The surface this binder covers is made mostly of loops, edged by a little helix and strand, and it mixes prolines, leucines and a tryptophan with acidic side chains and exposed backbone. It belongs to a putative bacterial 3-methyladenine DNA glycosylase.

Target sequence: MRTIGRTFFERPTVDVARGLLGKILVHGRCSGTIVETEAYLGLADGAAHASRGITERTRVIFGPPGHAYVYLIYGMHECLNLVAEPDGVPGCVLIRALEPLSGVGEMHNRRPGARLDKNLCSGPGKLTRAMGITRAQNGVDITRGDLVVRDPLCNARIEIEVTPRIGIRHCADWPLRFLIKGNPCVSVSRAAR

The starting design is a 63-residue minibinder: SELERYKRFAKSLKNAIEQYEEDLKEAKEAGNKKMYKGTKRQLKEIKQFYFLFLFKIFIALFQ

Computed backbone of the complex, before any changes:
Amino acid sequence: MRTIGRTFFERPTVDVARGLLGKILVHGRCSGTIVETEAYLGLADGAAHASRGITERTRVIFGPPGHAYVYLIYGMHECLNLVAEPDGVPGCVLIRALEPLSGVGEMHNRRPGARLDKNLCSGPGKLTRAMGITRAQNGVDITRGDLVVRDPLCNARIEIEVTPRIGIRHCADWPLRFLIKGNPCVSVSRAAR
Amino acid sequence: SELERYKRFAKSLKNAIEQYEEDLKEAKEAGNKKMYKGTKRQLKEIKQFYFLFLFKIFIALFQ
């Protein structure tokens, strides 16, 4: 397996969101296969944090690609985004679910309410807690170090299902959620029908 | 049906294209070269995505 470099992330946001499916998110001893992502384009995309411009919170989104953007939602959950697009273009990809791969015991220690392995990382707040990802990782370079994405270099075929994004008010019908069809670790969709 | 889902997605992406076209015009009028380039890039990717769903609709109609 090889760590994915910055040129992968310099691509269009939708290409990054789709291309991350099947790749492996690694944080220290914990890892999981990325099975669900959402693209946030910024600019005219009113659901994107960057649509309101550069703030203390959103500055990382407008910067170089291949960096983590981690934020809290009302003190409840950290959400991990990976910055995409060339420097200055505010695209990012929310990681919504993983299939656990390594460090599963540690994940259960962090998530004692998860009864099954498939429930450890089946949501954006679930996976960050399981992986030990917090705002301490905000802004870190994910092309090197402890928080990285690795290419498994296998020819496994995946079928991508496209849906609207979950839990947003603006541009809610835009089909910018991508998932590995049939994977049991994908989060439960509230926007389904 | 999958055909009806593809039609809804195509309609949504057509509306998104219109929103990005307005933002592109505004960026040009404001002389904001960085915003213009970024908006133009993302408009291109939304258009490509829109045409993918038009193609999926076409295939579904002939199957």

All structures and outcomes here are computed by a structural model, so they are likely but not verified by measurement.

Two binder helices meet the target. Helix 1 runs from target Val162, past Pro175 and Trp174, to the loop around Ala44. Helix 2 lies against target Leu41, Glu85 and Pro12. Each candidate is made from the working design, the best so far, and compared with it.

What happens with p.Leu13Gln/p.Gln19Glu, a pair of mutations in helix 1?

Result: predicted binding is greatly reduced. Binder Leu13 normally rests on target Pro175, while binder Gln19 only grazes the target. The candidate has no reliable placement, so its contacts are unknown. A polar amide may suit the proline ring poorly, but the added charge could also matter.

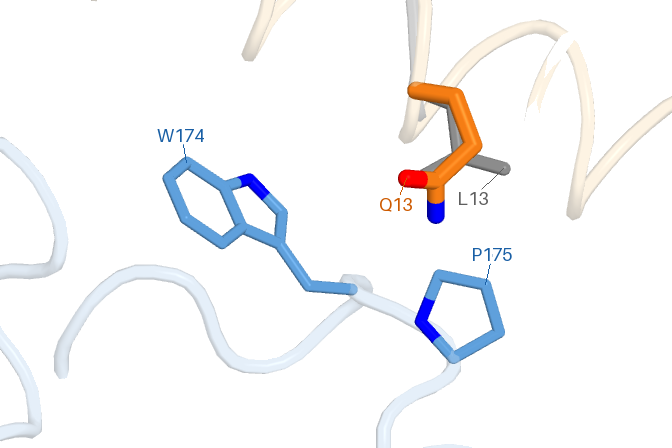
The p.Leu13Gln mutation, overlaid on the working design's pose near target Trp174 and Pro175, with the old side chain gray, the new one orange and target residues blue. Throughout, dashed lines are the polar contacts of just the one model drawn; the text goes by what most predictions agree on, which may be fewer bonds.

How does p.Ser12Glu/p.Leu13Phe, which enlarges two neighbors, fare?

Result: it comes out far behind in the prediction. Binder Ser12 hydrogen-bonds to the side chain and backbone of target Asp173. Glutamate could repel that aspartate, and phenylalanine could crowd target Pro175, but the model offers no dependable pose to check either idea.

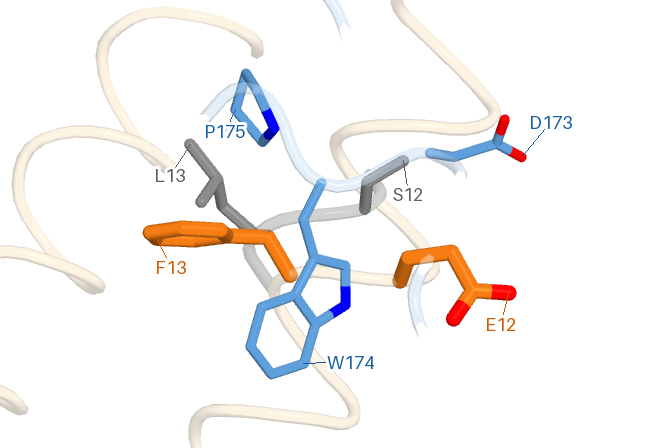
The p.Ser12Glu/p.Leu13Phe pair beside target Asp173, Trp174 and Pro175.

What does p.Tyr20Met/p.Glu45Leu do, with a nonpolar replacement in each helix?

Result: this is a poorer predicted binder, and its position is uncertain. In the working design, binder Tyr20 lies against target Ala44 and Trp174 and hydrogen-bonds to the Gly42 backbone. Binder Glu45 bonds to the backbone of target Thr13. Neither replacement carries a comparable polar group, which may explain the loss.

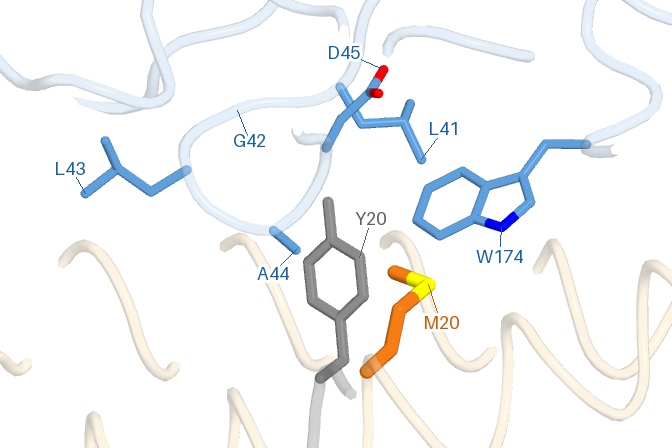
The p.Tyr20Met mutation with target Gly42, Ala44 and Trp174.

Where does p.Ser12His/p.Gly38Trp, which adds two aromatic side chains, leave the design?

Result: it underperforms badly in silico. Binder Gly38, in helix 2, just brushes target Leu43 and Val89, and there may be no room for tryptophan. Histidine may also disturb the serine's site on target Asp173. Without a trustworthy pose, both remain guesses.

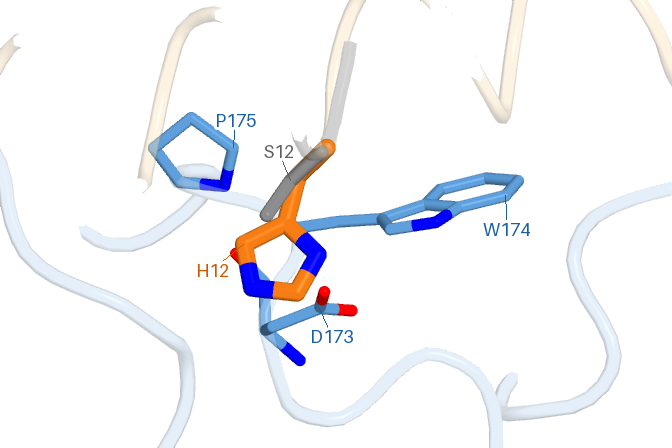
The p.Ser12His mutation overlaid on the working design's pose, near target Asp173 and Trp174.

What follows from p.Phe9Ala/p.Ser12Thr, early in helix 1?

Result: the pair is predicted to diminish binding, and no clear pose emerges. Binder Phe9 spans target Val162, Pro164 and Pro175, a nonpolar patch that alanine is probably too small to cover. Threonine keeps a hydroxyl but branches near the backbone, which helices tend to disfavor.

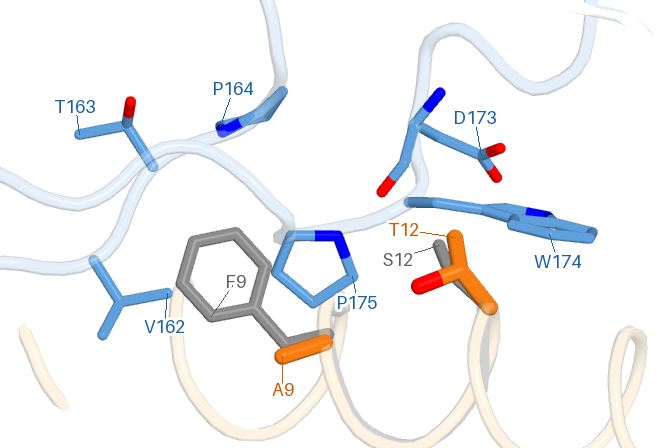
The p.Phe9Ala/p.Ser12Thr pair overlaid on the working design's pose, with target Val162, Pro164, Asp173 and Pro175.

What if both positions become tyrosine, in p.Phe9Tyr/p.Ser12Tyr?

Result: predicted binding is sharply reduced. The model cannot settle on a placement. Binder position 9 brings a hydroxyl toward a nonpolar patch, while position 12 gains a large ring where serine sits close against target Asp173. Either could be responsible.

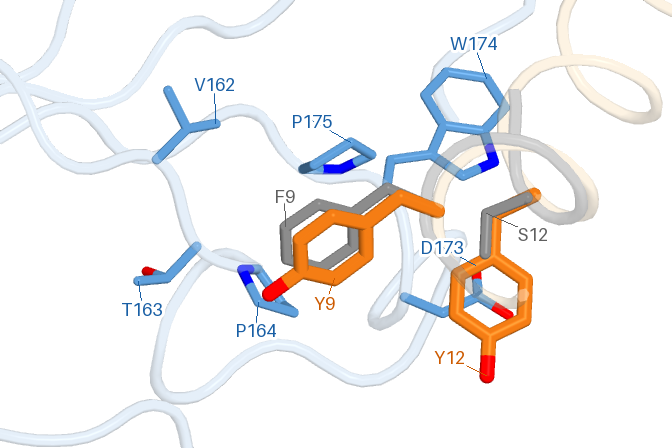
The p.Phe9Tyr/p.Ser12Tyr pair among target Val162, Pro164, Asp173 and Pro175.

How does the single mutation p.Ile46Arg in helix 2 compare?

Result: it comes out behind in the prediction. Binder Ile46 makes a hydrophobic contact with target Leu41. The arginine's contacts cannot be read reliably, but a long, charged side chain is plausibly a poor partner for leucine.

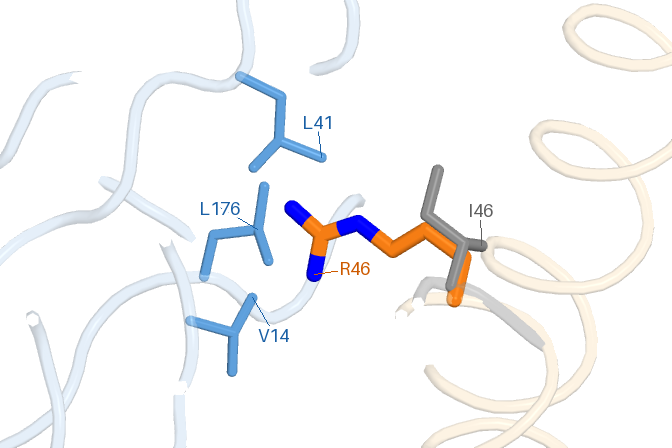
The p.Ile46Arg mutation overlaid on the working design's pose, near target Val14, Leu41 and Leu176.

And a small, uncharged residue at the same position, p.Ile46Thr?

Result: this is a much poorer predicted binder, again without a settled pose. Threonine keeps isoleucine's branching but is shorter and polar. Together, the two replacements suggest that target Leu41 needs a sizable nonpolar partner.

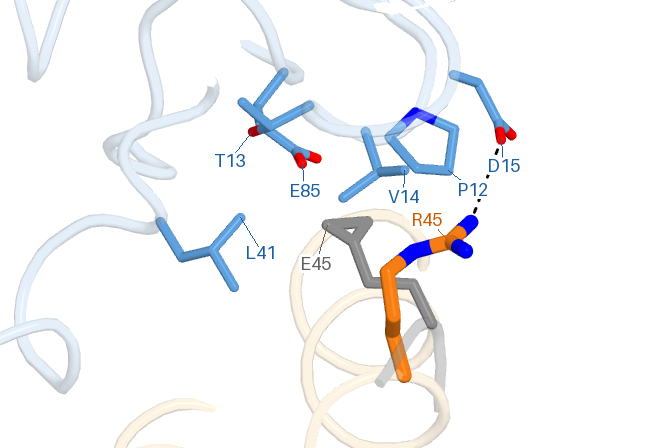
The p.Glu45Arg mutation with target Pro12, Thr13 and Glu85.

What is the effect of p.Leu13Ala/p.Glu45Arg, which trims one side chain and reverses a charge?

Result: predicted binding is strongly reduced. Binder Glu45 sits near target Glu85, so arginine might seem to relieve a repulsion. Yet the glutamate also touches target Pro12 and bonds to the Thr13 backbone, and alanine offers target Pro175 less surface than leucine does. No firm pose shows which change matters more.

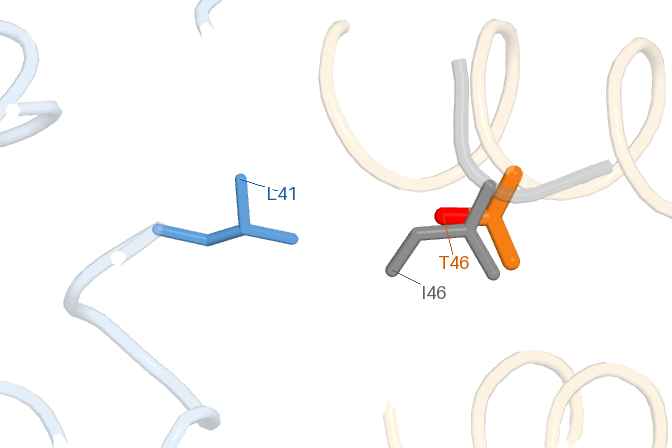
The p.Ile46Thr mutation overlaid on the working design's pose, beside target Leu41.

What does p.Phe49Lys do, further along helix 2?

Result: it underperforms in silico. Binder Phe49 leans on target Pro175 and Phe178. Lysine probably brings an unwelcome charge into these nonpolar surroundings, although the candidate's placement is too uncertain to confirm that.

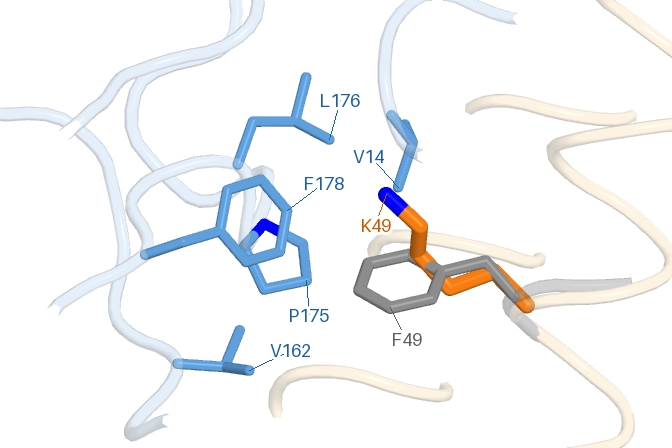
The p.Phe49Lys mutation overlaid on the working design's pose, near target Pro175, Leu176 and Phe178.

How do two chemically mild swaps, p.Glu45Asp/p.Phe53Met, turn out?

Result: the candidate falls far behind in the prediction and has no convincing pose. Aspartate keeps the charge but may be too short to reach the backbone of target Thr13. Methionine removes the ring that binder Phe53 sets against target Val162. The starting sequence remains the working design.

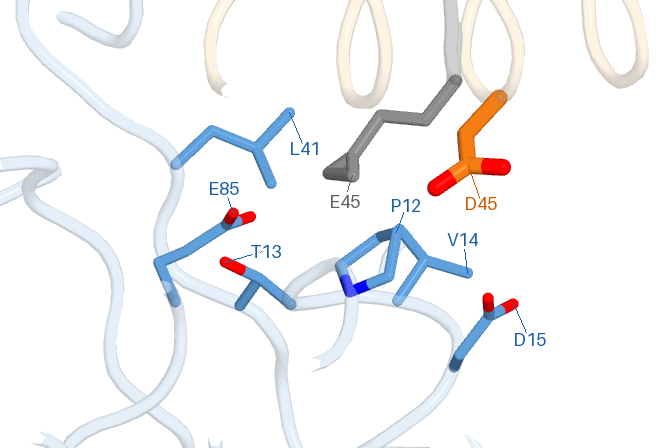
The p.Glu45Asp mutation near target Pro12, Thr13 and Glu85.

What about two alanines in helix 1, p.Ser12Ala/p.Leu24Ala?

Result: predicted binding is improved, and this becomes the working design. Binder Ala12 gives up the serine's hydrogen bonds to target Asp173 and nestles against both Asp173 and Trp174. Those bonds therefore look dispensable, and a small, helix-favoring residue may fit well here. Binder position 24 has no consistent target contact before or after, but an indirect contribution cannot be excluded.

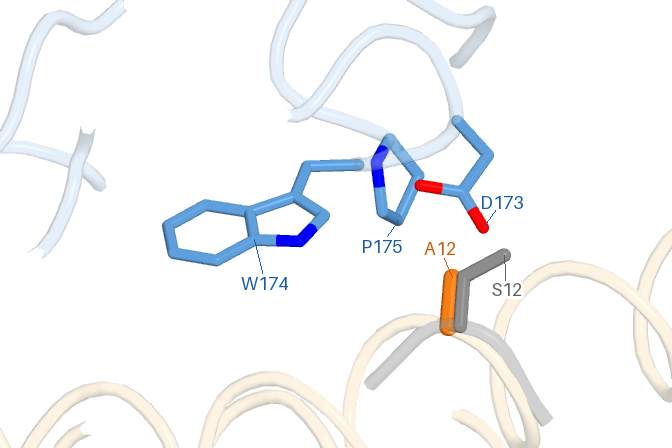
The p.Ser12Ala mutation with target Asp173, Trp174 and Pro175.

On this new background, what does p.Leu13Met/p.Gln42Asn bring?

Result: it is predicted to diminish binding greatly. In the working design, binder Gln42 touches target Val89 and hydrogen-bonds to the Pro90 backbone. Asparagine may fall short, and flexible methionine may cover target Pro175 less snugly than leucine. The new contacts cannot be established.

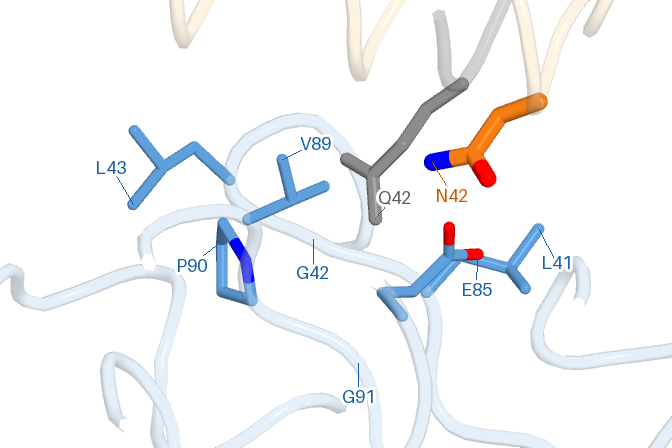
The p.Gln42Asn mutation among target Leu41, Val89 and Pro90.

What happens when p.Glu45Leu is made alone?

Result: the candidate is a far poorer predicted binder, with no dependable placement. Leucine removes the like charge near target Glu85, but its side chain cannot accept a hydrogen bond from the target's Thr13 backbone. That bond seems to be worth more than the repulsion costs, which also fits the aspartate and arginine candidates.

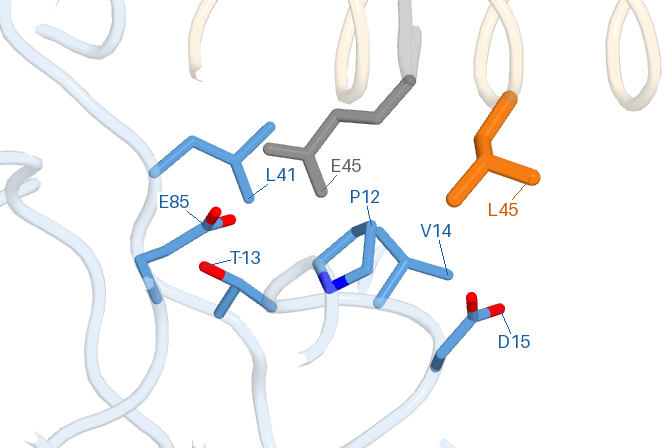
The p.Glu45Leu mutation beside target Pro12, Thr13, Val14 and Glu85.

How does p.Asp23Tyr, late in helix 1, change things?

Result: it is predicted to boost binding greatly and is carried forward. Binder Asp23 only skims target Leu43 and Ala44, whereas tyrosine lies against both. The likely reason for the gain is that a broad ring covers this nonpolar stretch of loop in a way that a short, charged side chain cannot.

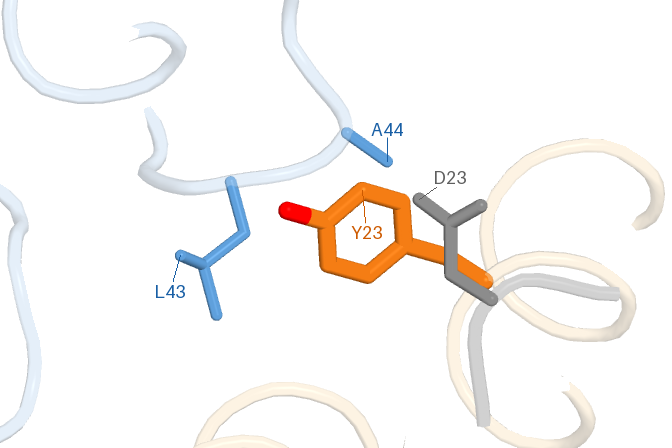
The p.Asp23Tyr mutation with target Leu43 and Ala44.

What comes of p.Gln19Lys/p.Phe49Leu, one mutation in each helix?

Result: it outperforms the working design in silico, and both mutations are kept. Where binder Gln19 makes only glancing contact, Lys19 lies along target Ala44 and Trp174 and hydrogen-bonds to the Ala44 backbone. Binder Leu49 loses the phenylalanine's packing against target Val14, Pro175 and Phe178, merely brushing Pro175 and Leu176. Meanwhile, binder Glu45 gains a bond to the backbone of target Val14. Lysine's reach is an appealing explanation, but the smaller leucine might also let helix 2 settle differently, so neither earns sole credit.

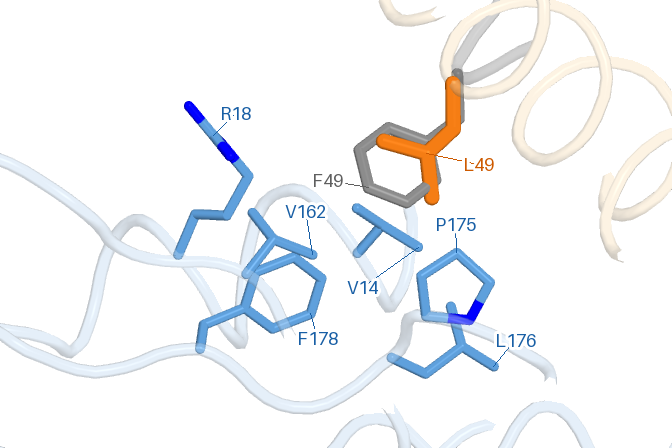
The p.Phe49Leu mutation near target Val14, Pro175, Leu176 and Phe178.

How does helix 1 respond to p.Phe9Tyr/p.Ala16Ile?

Result: predicted binding is much reduced. Binder Tyr9 keeps target Pro164 and Pro175 but trades Val162 for Thr163, and binder Arg5 loses its bond to the Val162 backbone. Binder Ile16 touches target Trp174 as alanine does, yet binder Tyr20 loses both that tryptophan and its bond to the backbone of target Asp45. In helix 2, Met35 gains target Val89 and Pro90, and binder Gln42 bonds to the backbone of target Thr13. The added bulk may shift the binder, at a cost these gains do not repay.

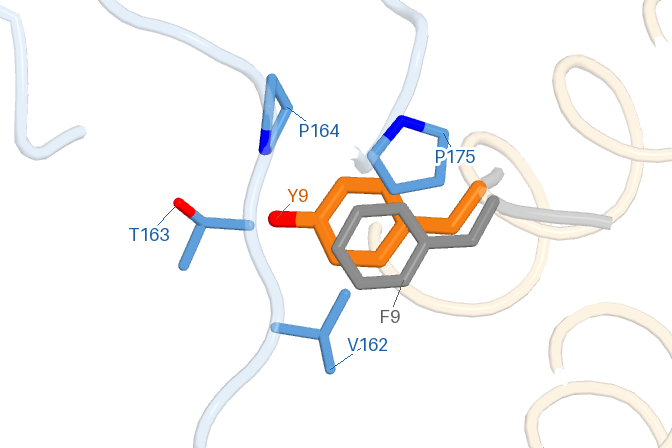
The p.Phe9Tyr mutation with target Val162, Thr163, Pro164 and Pro175.

And the same tyrosine with a different partner, p.Phe9Tyr/p.Gln42Met?

Result: it comes out behind in the prediction. Binder Tyr9 again loses target Val162, as does binder Arg5, a repetition that suggests the hydroxyl disturbs this corner. In the working design, Gln42 now bonds to the backbone of target Leu41 and touches Leu41 and Val89. Methionine touches target Leu41 and Glu85 without that bond, and binder Arg41 loses its contact with target Val89. Either mutation may contribute.

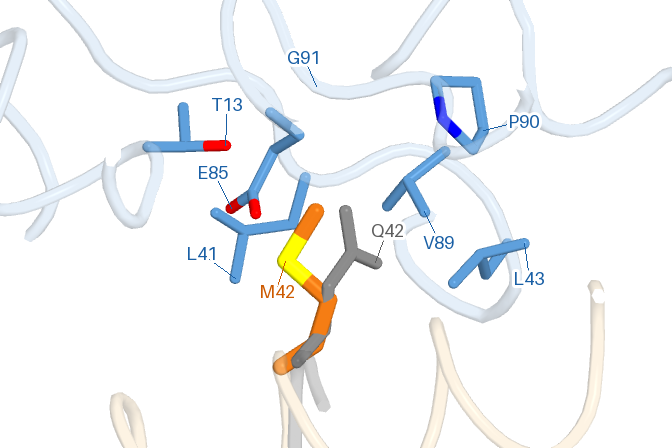
The p.Gln42Met mutation among target Leu41, Glu85 and Val89.

The best design overall carries p.Ser12Ala/p.Gln19Lys/p.Asp23Tyr/p.Leu24Ala/p.Phe49Leu. It is a far better predicted binder than the start, and its interface is modelled with confidence.

Final sequence: SELERYKRFAKALKNAIEKYEEYAKEAKEAGNKKMYKGTKRQLKEIKQLYFLFLFKIFIALFQ

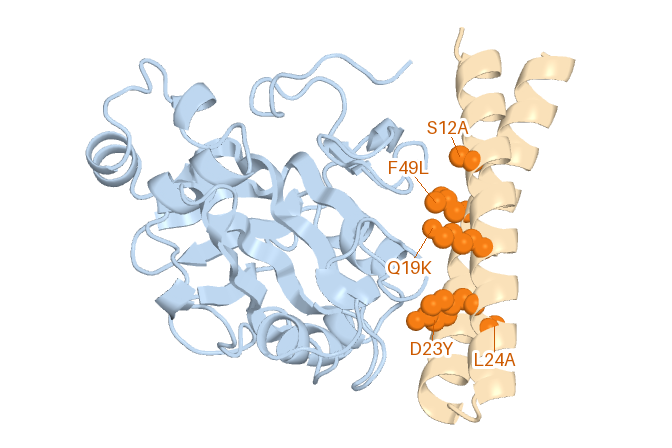
The whole final complex, with the target pale blue, the binder pale orange and the side chains that differ from the start as orange spheres.

Against this target, the predictions favor nonpolar packing combined with hydrogen bonds to exposed backbone. On binder helix 1, that means phenylalanine at 9 and leucine at 13 around target Pro175, Arg5 reaching the backbone of target Val162, and small alanines at 12 and 16 against target Trp174. Binder Lys19, Tyr20 and Tyr23 hold the loop around target Ala44, with the ring at 23 the clearest single gain.

On binder helix 2, they favor isoleucine at 46 against target Leu41 and glutamate at 45 for the backbone of target Thr13 and Val14, despite nearby Glu85. Binder Arg41 forms a salt bridge with that target glutamate, binder Gln42 bonds to the backbone of target Leu41, and binder Phe53 covers target Val162. Position 49 can do without a ring, at least alongside Lys19.

The predictions argue most directly against polar or charged side chains at binder position 46, lysine at 49 and leucine at 45. With less certainty, because the evidence comes from paired mutations, they also disfavor bulk at 12 or 16, tyrosine or alanine at 9, and replacing Leu13, Tyr20 or Gln42.